Designing a minibinder against ribosomal protein bS20

The target was the bacterial small ribosomal subunit protein bS20: MPNTKSAKKRARQAEKRRIRNRSIRSYTKTMVKKVIKGVDEGIPREELEARIRDAVKAIDKAVSKGVYHRNEGARRKSRLMAYVNKHYKPGEEAA

The starting design was a helical minibinder of 90 residues: MEKYLRLLERLGKLPEGREIARALREYIRELERVKSLEEFRRAWKKYFKYLKRATKDLDKEFARRVRYLFGGINNVFFDKLKARLARRNQ

The site comprised two stretches of the target. One ran from the helical D40 and E41, through a short loop of G42, I43 and P44, to R45, E46 and E47 in the next helix. The other was the C-terminal loop from Y88 to A94. Both were rich in acidic side chains. The binder met the first stretch with helices 3 and 4, and the second with helices 1 and 4.

All structures and binding effects described here were computed, and none was tested by experiment. Each round edited the best design so far, called the incumbent, and was judged against it.

1. With F48->E, in helix 3, the binder was predicted to bind far worse. The phenylalanine had lain against the target's D40 and E41, whereas the variant could not be placed reliably on the target. A glutamate there would have exchanged a broad nonpolar face for a negative charge beside acidic residues, so lost packing and repulsion were both plausible causes. The starting design remained the incumbent.

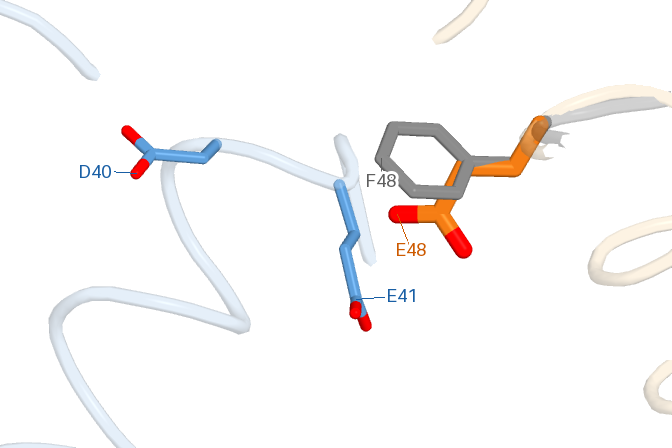
F48->E laid onto the earlier design's pose near target D40 and E41, with the old side chain in gray, the new one in orange and target residues in blue. The close-ups each come from a single predicted structure, whose polar contacts are dashed; the discussion ignores those that don't recur across predictions.

2. The edit N75->L, in helix 4, came out far behind in the prediction and was dropped. The asparagine had rested on the target's P44 while hydrogen bonding to the backbone of R45 and to Y88, thereby linking the two stretches of the site. No dependable model of the complex emerged with leucine. Its side chain is similar in size but cannot form hydrogen bonds, which suggested that filling the space was not enough.

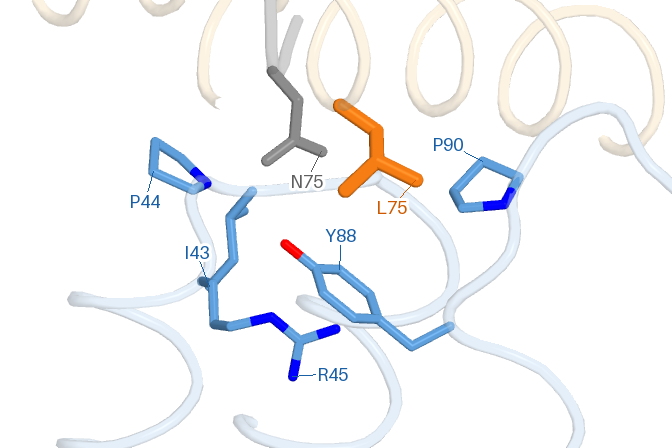
N75->L with target I43, P44, R45, Y88 and P90.

3. The predicted effect of Y68->R/F78->Y, both in helix 4, was about neutral. Like the tyrosine before it, the binder's R68 packed against target K89 and E92 and made a main-chain hydrogen bond with G91, a type of bond that needs no particular side chain. The binder's Y78 covered target P44, E46 and E47 as the phenylalanine had. Elsewhere, binder W44 lost its hydrogen bond to the backbone of target E41. Neither edit was kept.

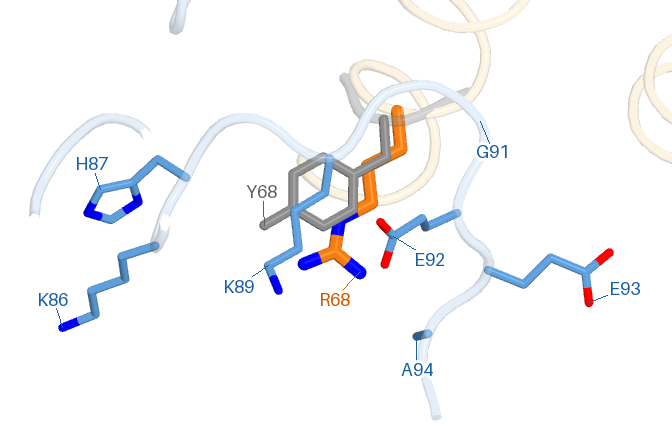
Y68->R with target K86, H87, K89, G91, E92, E93 and A94.

4. L7->V/F78->T was predicted to destabilize the complex severely and was discarded. The leucine, in helix 1, had touched target E93, and the phenylalanine had spread over target P44, E46 and E47. The variant had no trustworthy placement from which to read new contacts. Both replacements were smaller and β-branched, so they might have reduced packing or weakened their helices, but their effects could not be separated.

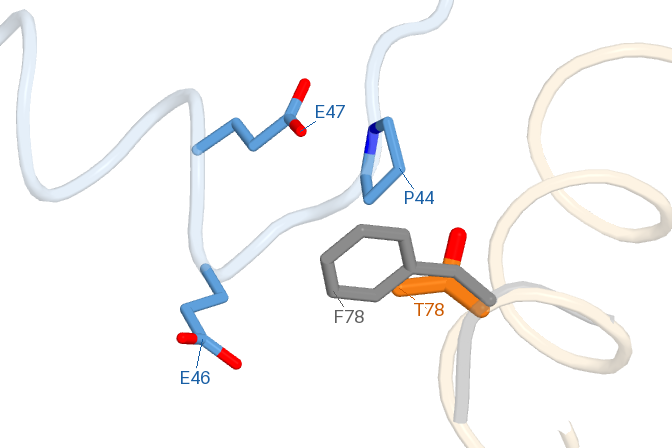
F78->T laid onto the earlier design's pose near target P44, E46 and E47.

5. G71->S/F78->N, in helix 4, left predicted binding essentially unchanged. The glycine had only grazed target G42 and P90, and the serine now packed against both. The binder's N78 stayed on target P44 and hydrogen bonded to E46, but gave up the ring's packing on E46 and E47. Gains and losses may have cancelled, and a ring at 78 was evidently dispensable in this combination. The incumbent stood.

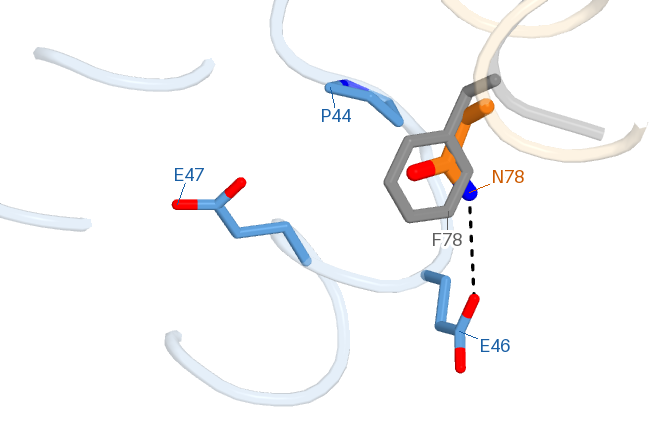
F78->N with target P44, E46 and E47.

6. The binder carrying G71->R was predicted to bind much worse, and the edit was rejected. Its position on the target became too uncertain to assign contacts. The glycine had sat just within reach of target G42 and P90, in a gap that had accepted serine. Arginine was probably too large for that space, even though its charge suited the acidic site as a whole.

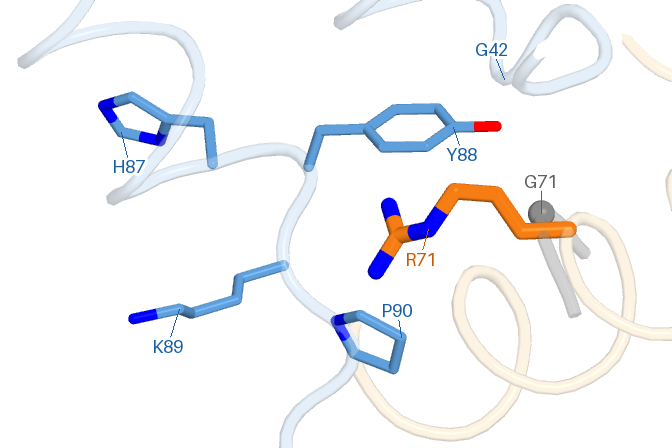
G71->R with target G42, H87, Y88, K89 and P90.

7. I28->V, in helix 2, came out ahead in the prediction. Neither isoleucine nor valine made a lasting contact with the target, and elsewhere the binder's Y4 ceased to pack on target G91. The contacts did not explain the gain, although removing a methyl group might have altered how the binder's helices settled together. The variant became the incumbent.

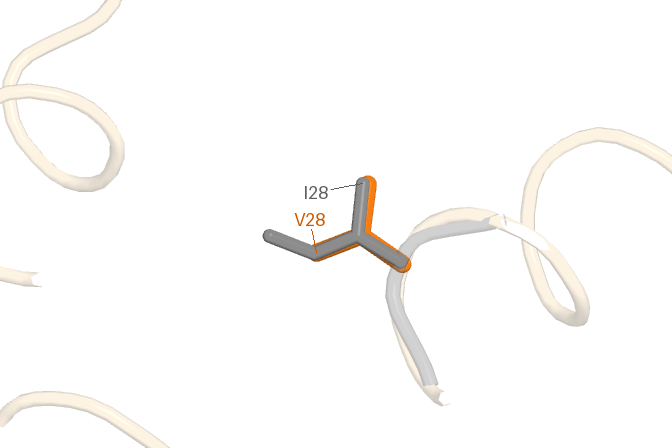
I28->V, with no target residue close enough to be drawn.

8. Y68->H was predicted to be harmful. In the incumbent, the tyrosine lay along target K89, E92 and A94. Histidine retained the contact with K89 and the main-chain hydrogen bond to G91 but lost the other packing, while binder R65 picked up target A94. The smaller ring seemed to cover too little of the loop, a shortfall that the longer arginine had not shown in round 3. The edit was set aside.

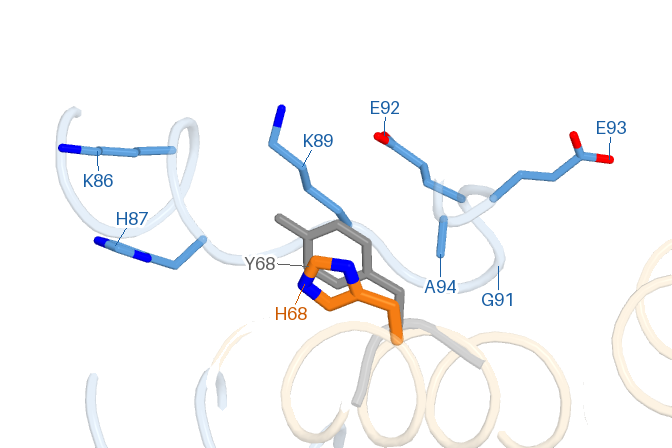
Y68->H with target K86, H87, K89, G91, E92, E93 and A94.

9. With W44->M/Y68->R, the design was predicted to bind better. The tryptophan, in helix 3, had packed on target E41 and I43 and hydrogen bonded to the backbone of E41. Methionine lay instead on I43 and P44, a nonpolar patch suited to its flexible chain, and binder F48 gained packing on target D40. The binder's R68 kept the main-chain bond to target G91 and the packing on K89 and E92, but left A94 and brought its positive charge close to that of K89. Round 3 hinted that arginine was merely tolerated, yet neither edit was tested alone, so the credit belonged to the pair. Both were carried forward.

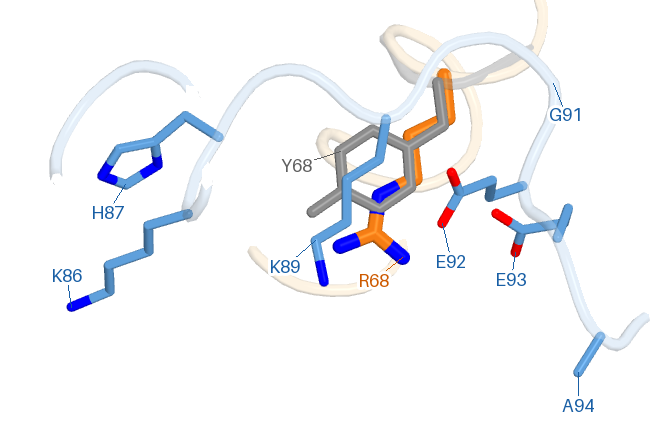
Y68->R with target K86, H87, K89, G91, E92, E93 and A94.

10. For F48->I/N75->K the predicted effect was strongly negative. The binder's I48 touched target E41 but no longer D40, and its K75 held none of the asparagine's contacts with target P44, R45 and Y88. New packing of binder Y4 on target G91 and of binder R41 on target E47 did not compensate. Either edit could have been responsible, since both positions had already proved sensitive, and neither was retained.

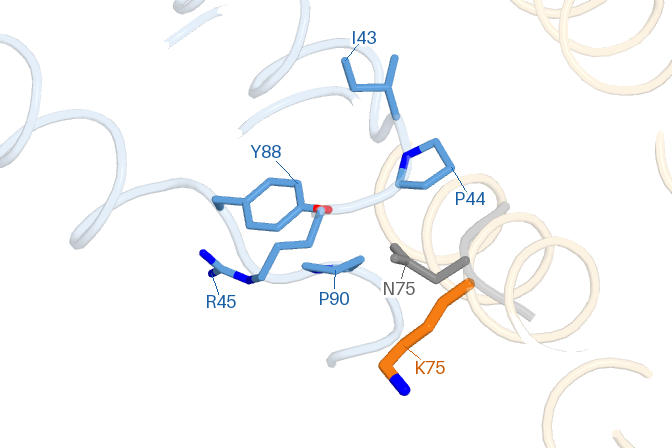
N75->K with target I43, P44, R45, Y88 and P90.

11. F78->Y/K80->E, in helix 4, was predicted to be harmless but no help. The tyrosine preserved the packing on target P44, E46 and E47 and added a hydrogen bond to E46, while position 80 stayed clear of the target with either charge. In helix 1, Y4 gained contact with target G91 and L7 lost contact with target E93. The added hydrogen bond brought no net benefit, perhaps because an exposed glutamate is already well served by water. The incumbent was unchanged.

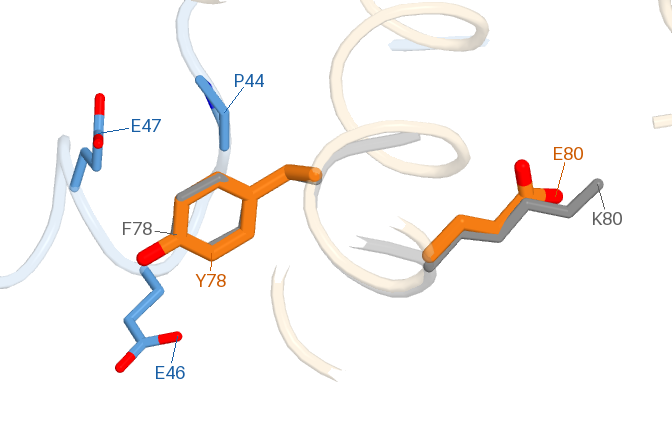
F78->Y/K80->E with target P44, E46 and E47.

12. R41->Q/N75->Q came out behind in the prediction and was not adopted. In helix 3, the arginine's salt bridge to target E47 gave way to a hydrogen bond from a neutral side chain. The binder's Q75 still reached target P44 and the backbone of R45 but lost the bond to Y88, and binder Y4 came to rest on target G91. The setback was milder than with the other replacements at 75, possibly because the amide survived. Its cost could not be distinguished from that of the lost charge at 41.

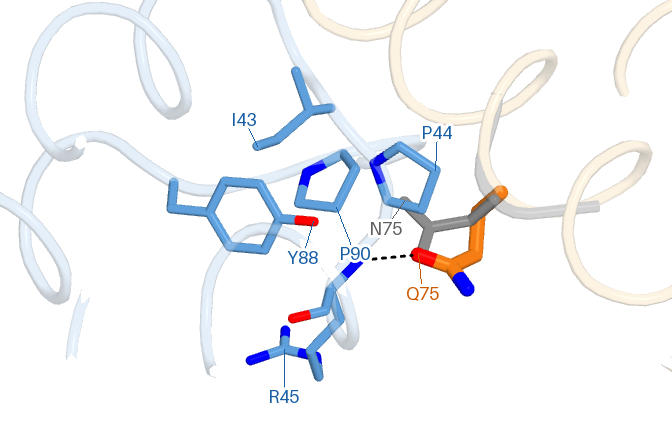
N75->Q with target I43, P44, R45, Y88 and P90.

13. N75->S was predicted to be very harmful. Serine only brushed target P90, and the asparagine's contacts with P44, R45 and Y88 all disappeared. Helix 1 was also affected, as K3 lost its hydrogen bond to target G91 and L7 left target E93, although Y4 gained packing on G91. Polarity alone was apparently insufficient without the reach and geometry of the asparagine amide, which stayed in place.

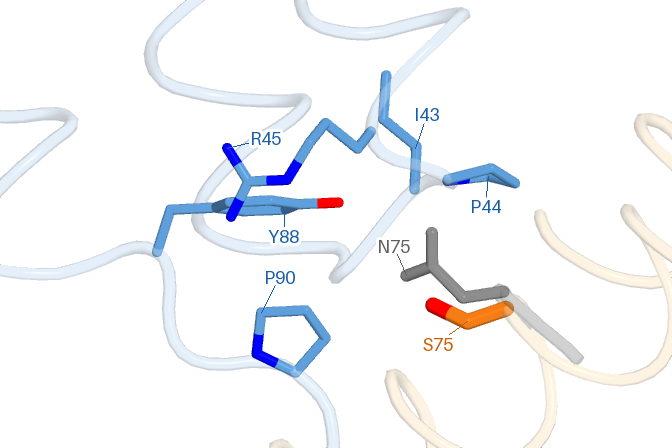
N75->S with target I43, P44, R45, Y88 and P90.

14. The variant L7->M came out level with the incumbent in the prediction. Methionine packed on target E93 as leucine had, and binder Y4 gained contact with target G91. Either long nonpolar side chain seemed able to lie against the aliphatic part of the glutamate. The leucine was retained.

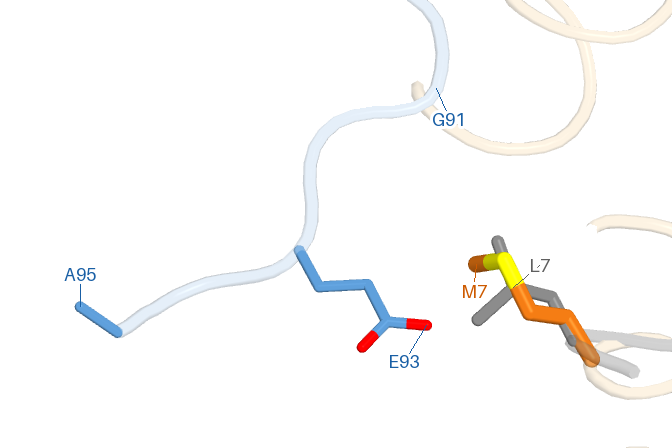
L7->M with target G91, E93 and A95.

15. G71->A/F78->W was predicted to stabilize the complex. Alanine turned the glycine's glancing approach into packing on target G42 and P90, using a methyl group that also favors a helix. Tryptophan covered target P44 and E47 and hydrogen bonded to E46, as its indole NH allows, while binder F40 lost its packing on target P44. Similar contacts had appeared in rounds 5 and 11 without a gain, so the advantage may have lain in helix stability or the broader ring. Neither edit was isolated, and both entered the new incumbent.

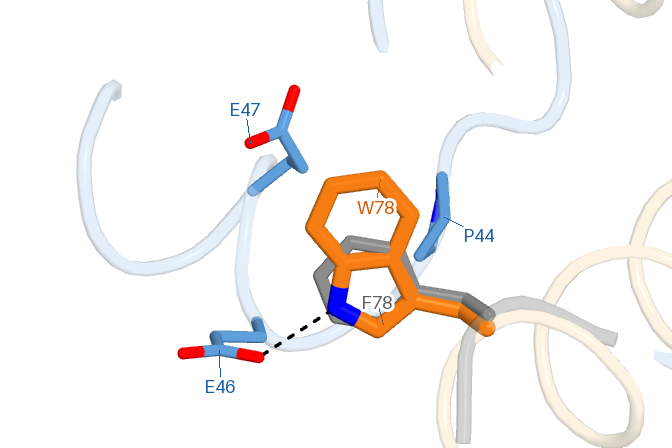
F78->W with target P44, E46 and E47.

16. The predicted effect of F40->Q/R41->I, in helix 3, was negative. The phenylalanine had by now been only marginally in touch with target P44, but the arginine had formed a salt bridge with target E47. Neither replacement engaged the target consistently. Binder M44 also lost its packing on target I43, and binder N74 its packing on target P44, while binder Y4 gained target G91. Together with round 12, this suggested that the salt bridge mattered, though R41 was never changed alone. The pair was dropped.

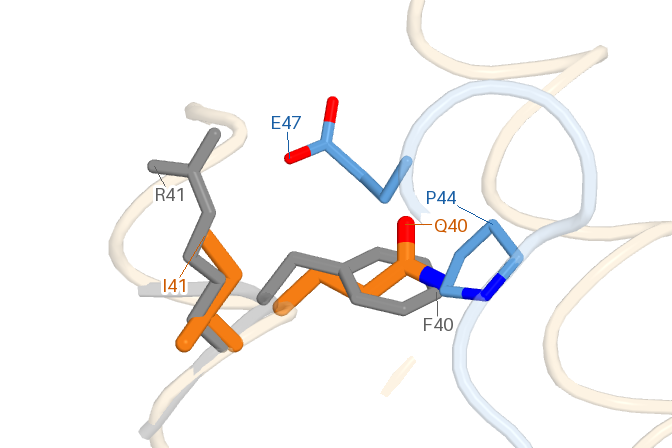
F40->Q/R41->I with target P44 and E47.

17. R67->H, in helix 4, made little difference to predicted binding. The arginine had hydrogen bonded to the backbone of target D40, which the shorter histidine scarcely reached. That bond therefore appeared to contribute little, and the incumbent was kept.

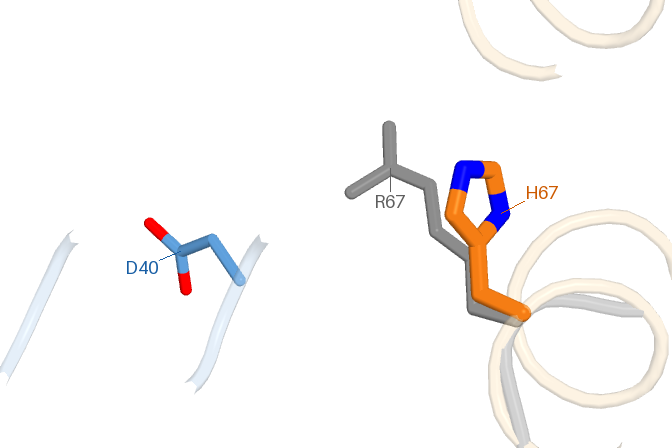
R67->H with target D40.

18. With K3->R, in helix 1, the design was predicted to bind about as well as before. The lysine's hydrogen bond to the backbone of target G91 was replaced by a faint contact, while the positive charge was conserved. This bond, too, seemed dispensable, and the edit was not taken up.

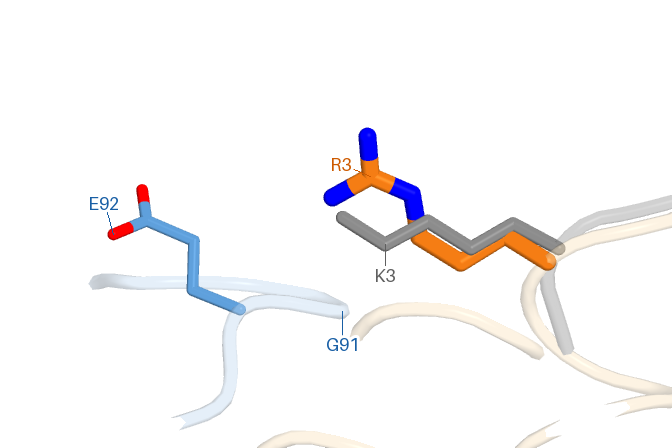
K3->R with target G91 and E92.

The best design overall was the incumbent from round 15, which carried I28->V/W44->M/Y68->R/G71->A/F78->W. It was predicted to bind far better than the starting design, and its interface was modelled with confidence.

Its sequence was: MEKYLRLLERLGKLPEGREIARALREYVRELERVKSLEEFRRAMKKYFKYLKRATKDLDKEFARRVRRLFAGINNVFWDKLKARLARRNQ

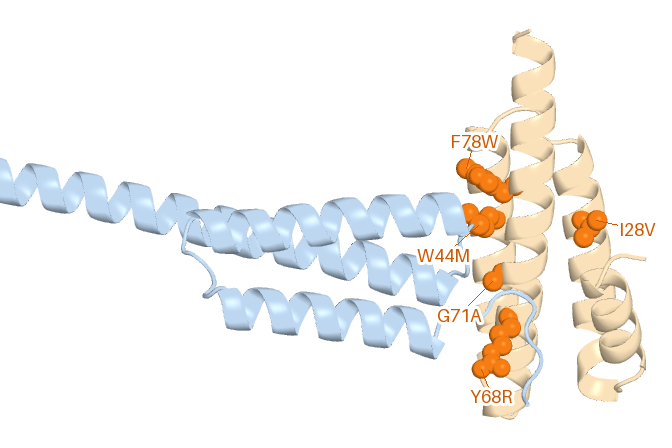
The whole final complex, with the target in pale blue, the binder in pale orange and the side chains that differ from the start as orange spheres.

The predictions favored a binder that joined the target's G42 to R45 segment to its C-terminal loop. The clearest requirement was asparagine at binder position 75, resting on target P44 and hydrogen bonding to the R45 backbone and Y88. Every variant that replaced it fell behind. Phenylalanine was preferred at binder position 48, against target D40 and E41, and position 71 called for a small residue between target G42 and P90. Alanine there was favored together with tryptophan at 78, although that position also accepted tyrosine or asparagine in combination with other edits.

Around these positions, the models favored methionine at binder position 44 on target I43 and P44, paired with arginine at 68, where a long side chain could follow the target's loop. Arginine at binder position 41 was best left facing target E47. The salt bridges from binder R10 to target E93 and from binder K82 to target E46 were present at both start and finish but were never probed. Binder positions 3, 7 and 67 tolerated conservative changes, and valine at 28 was predicted to help without touching the target. The changes to avoid, by these predictions, were a negative charge at binder position 48, bulk at 71, histidine at 68 and any loss of the asparagine at 75.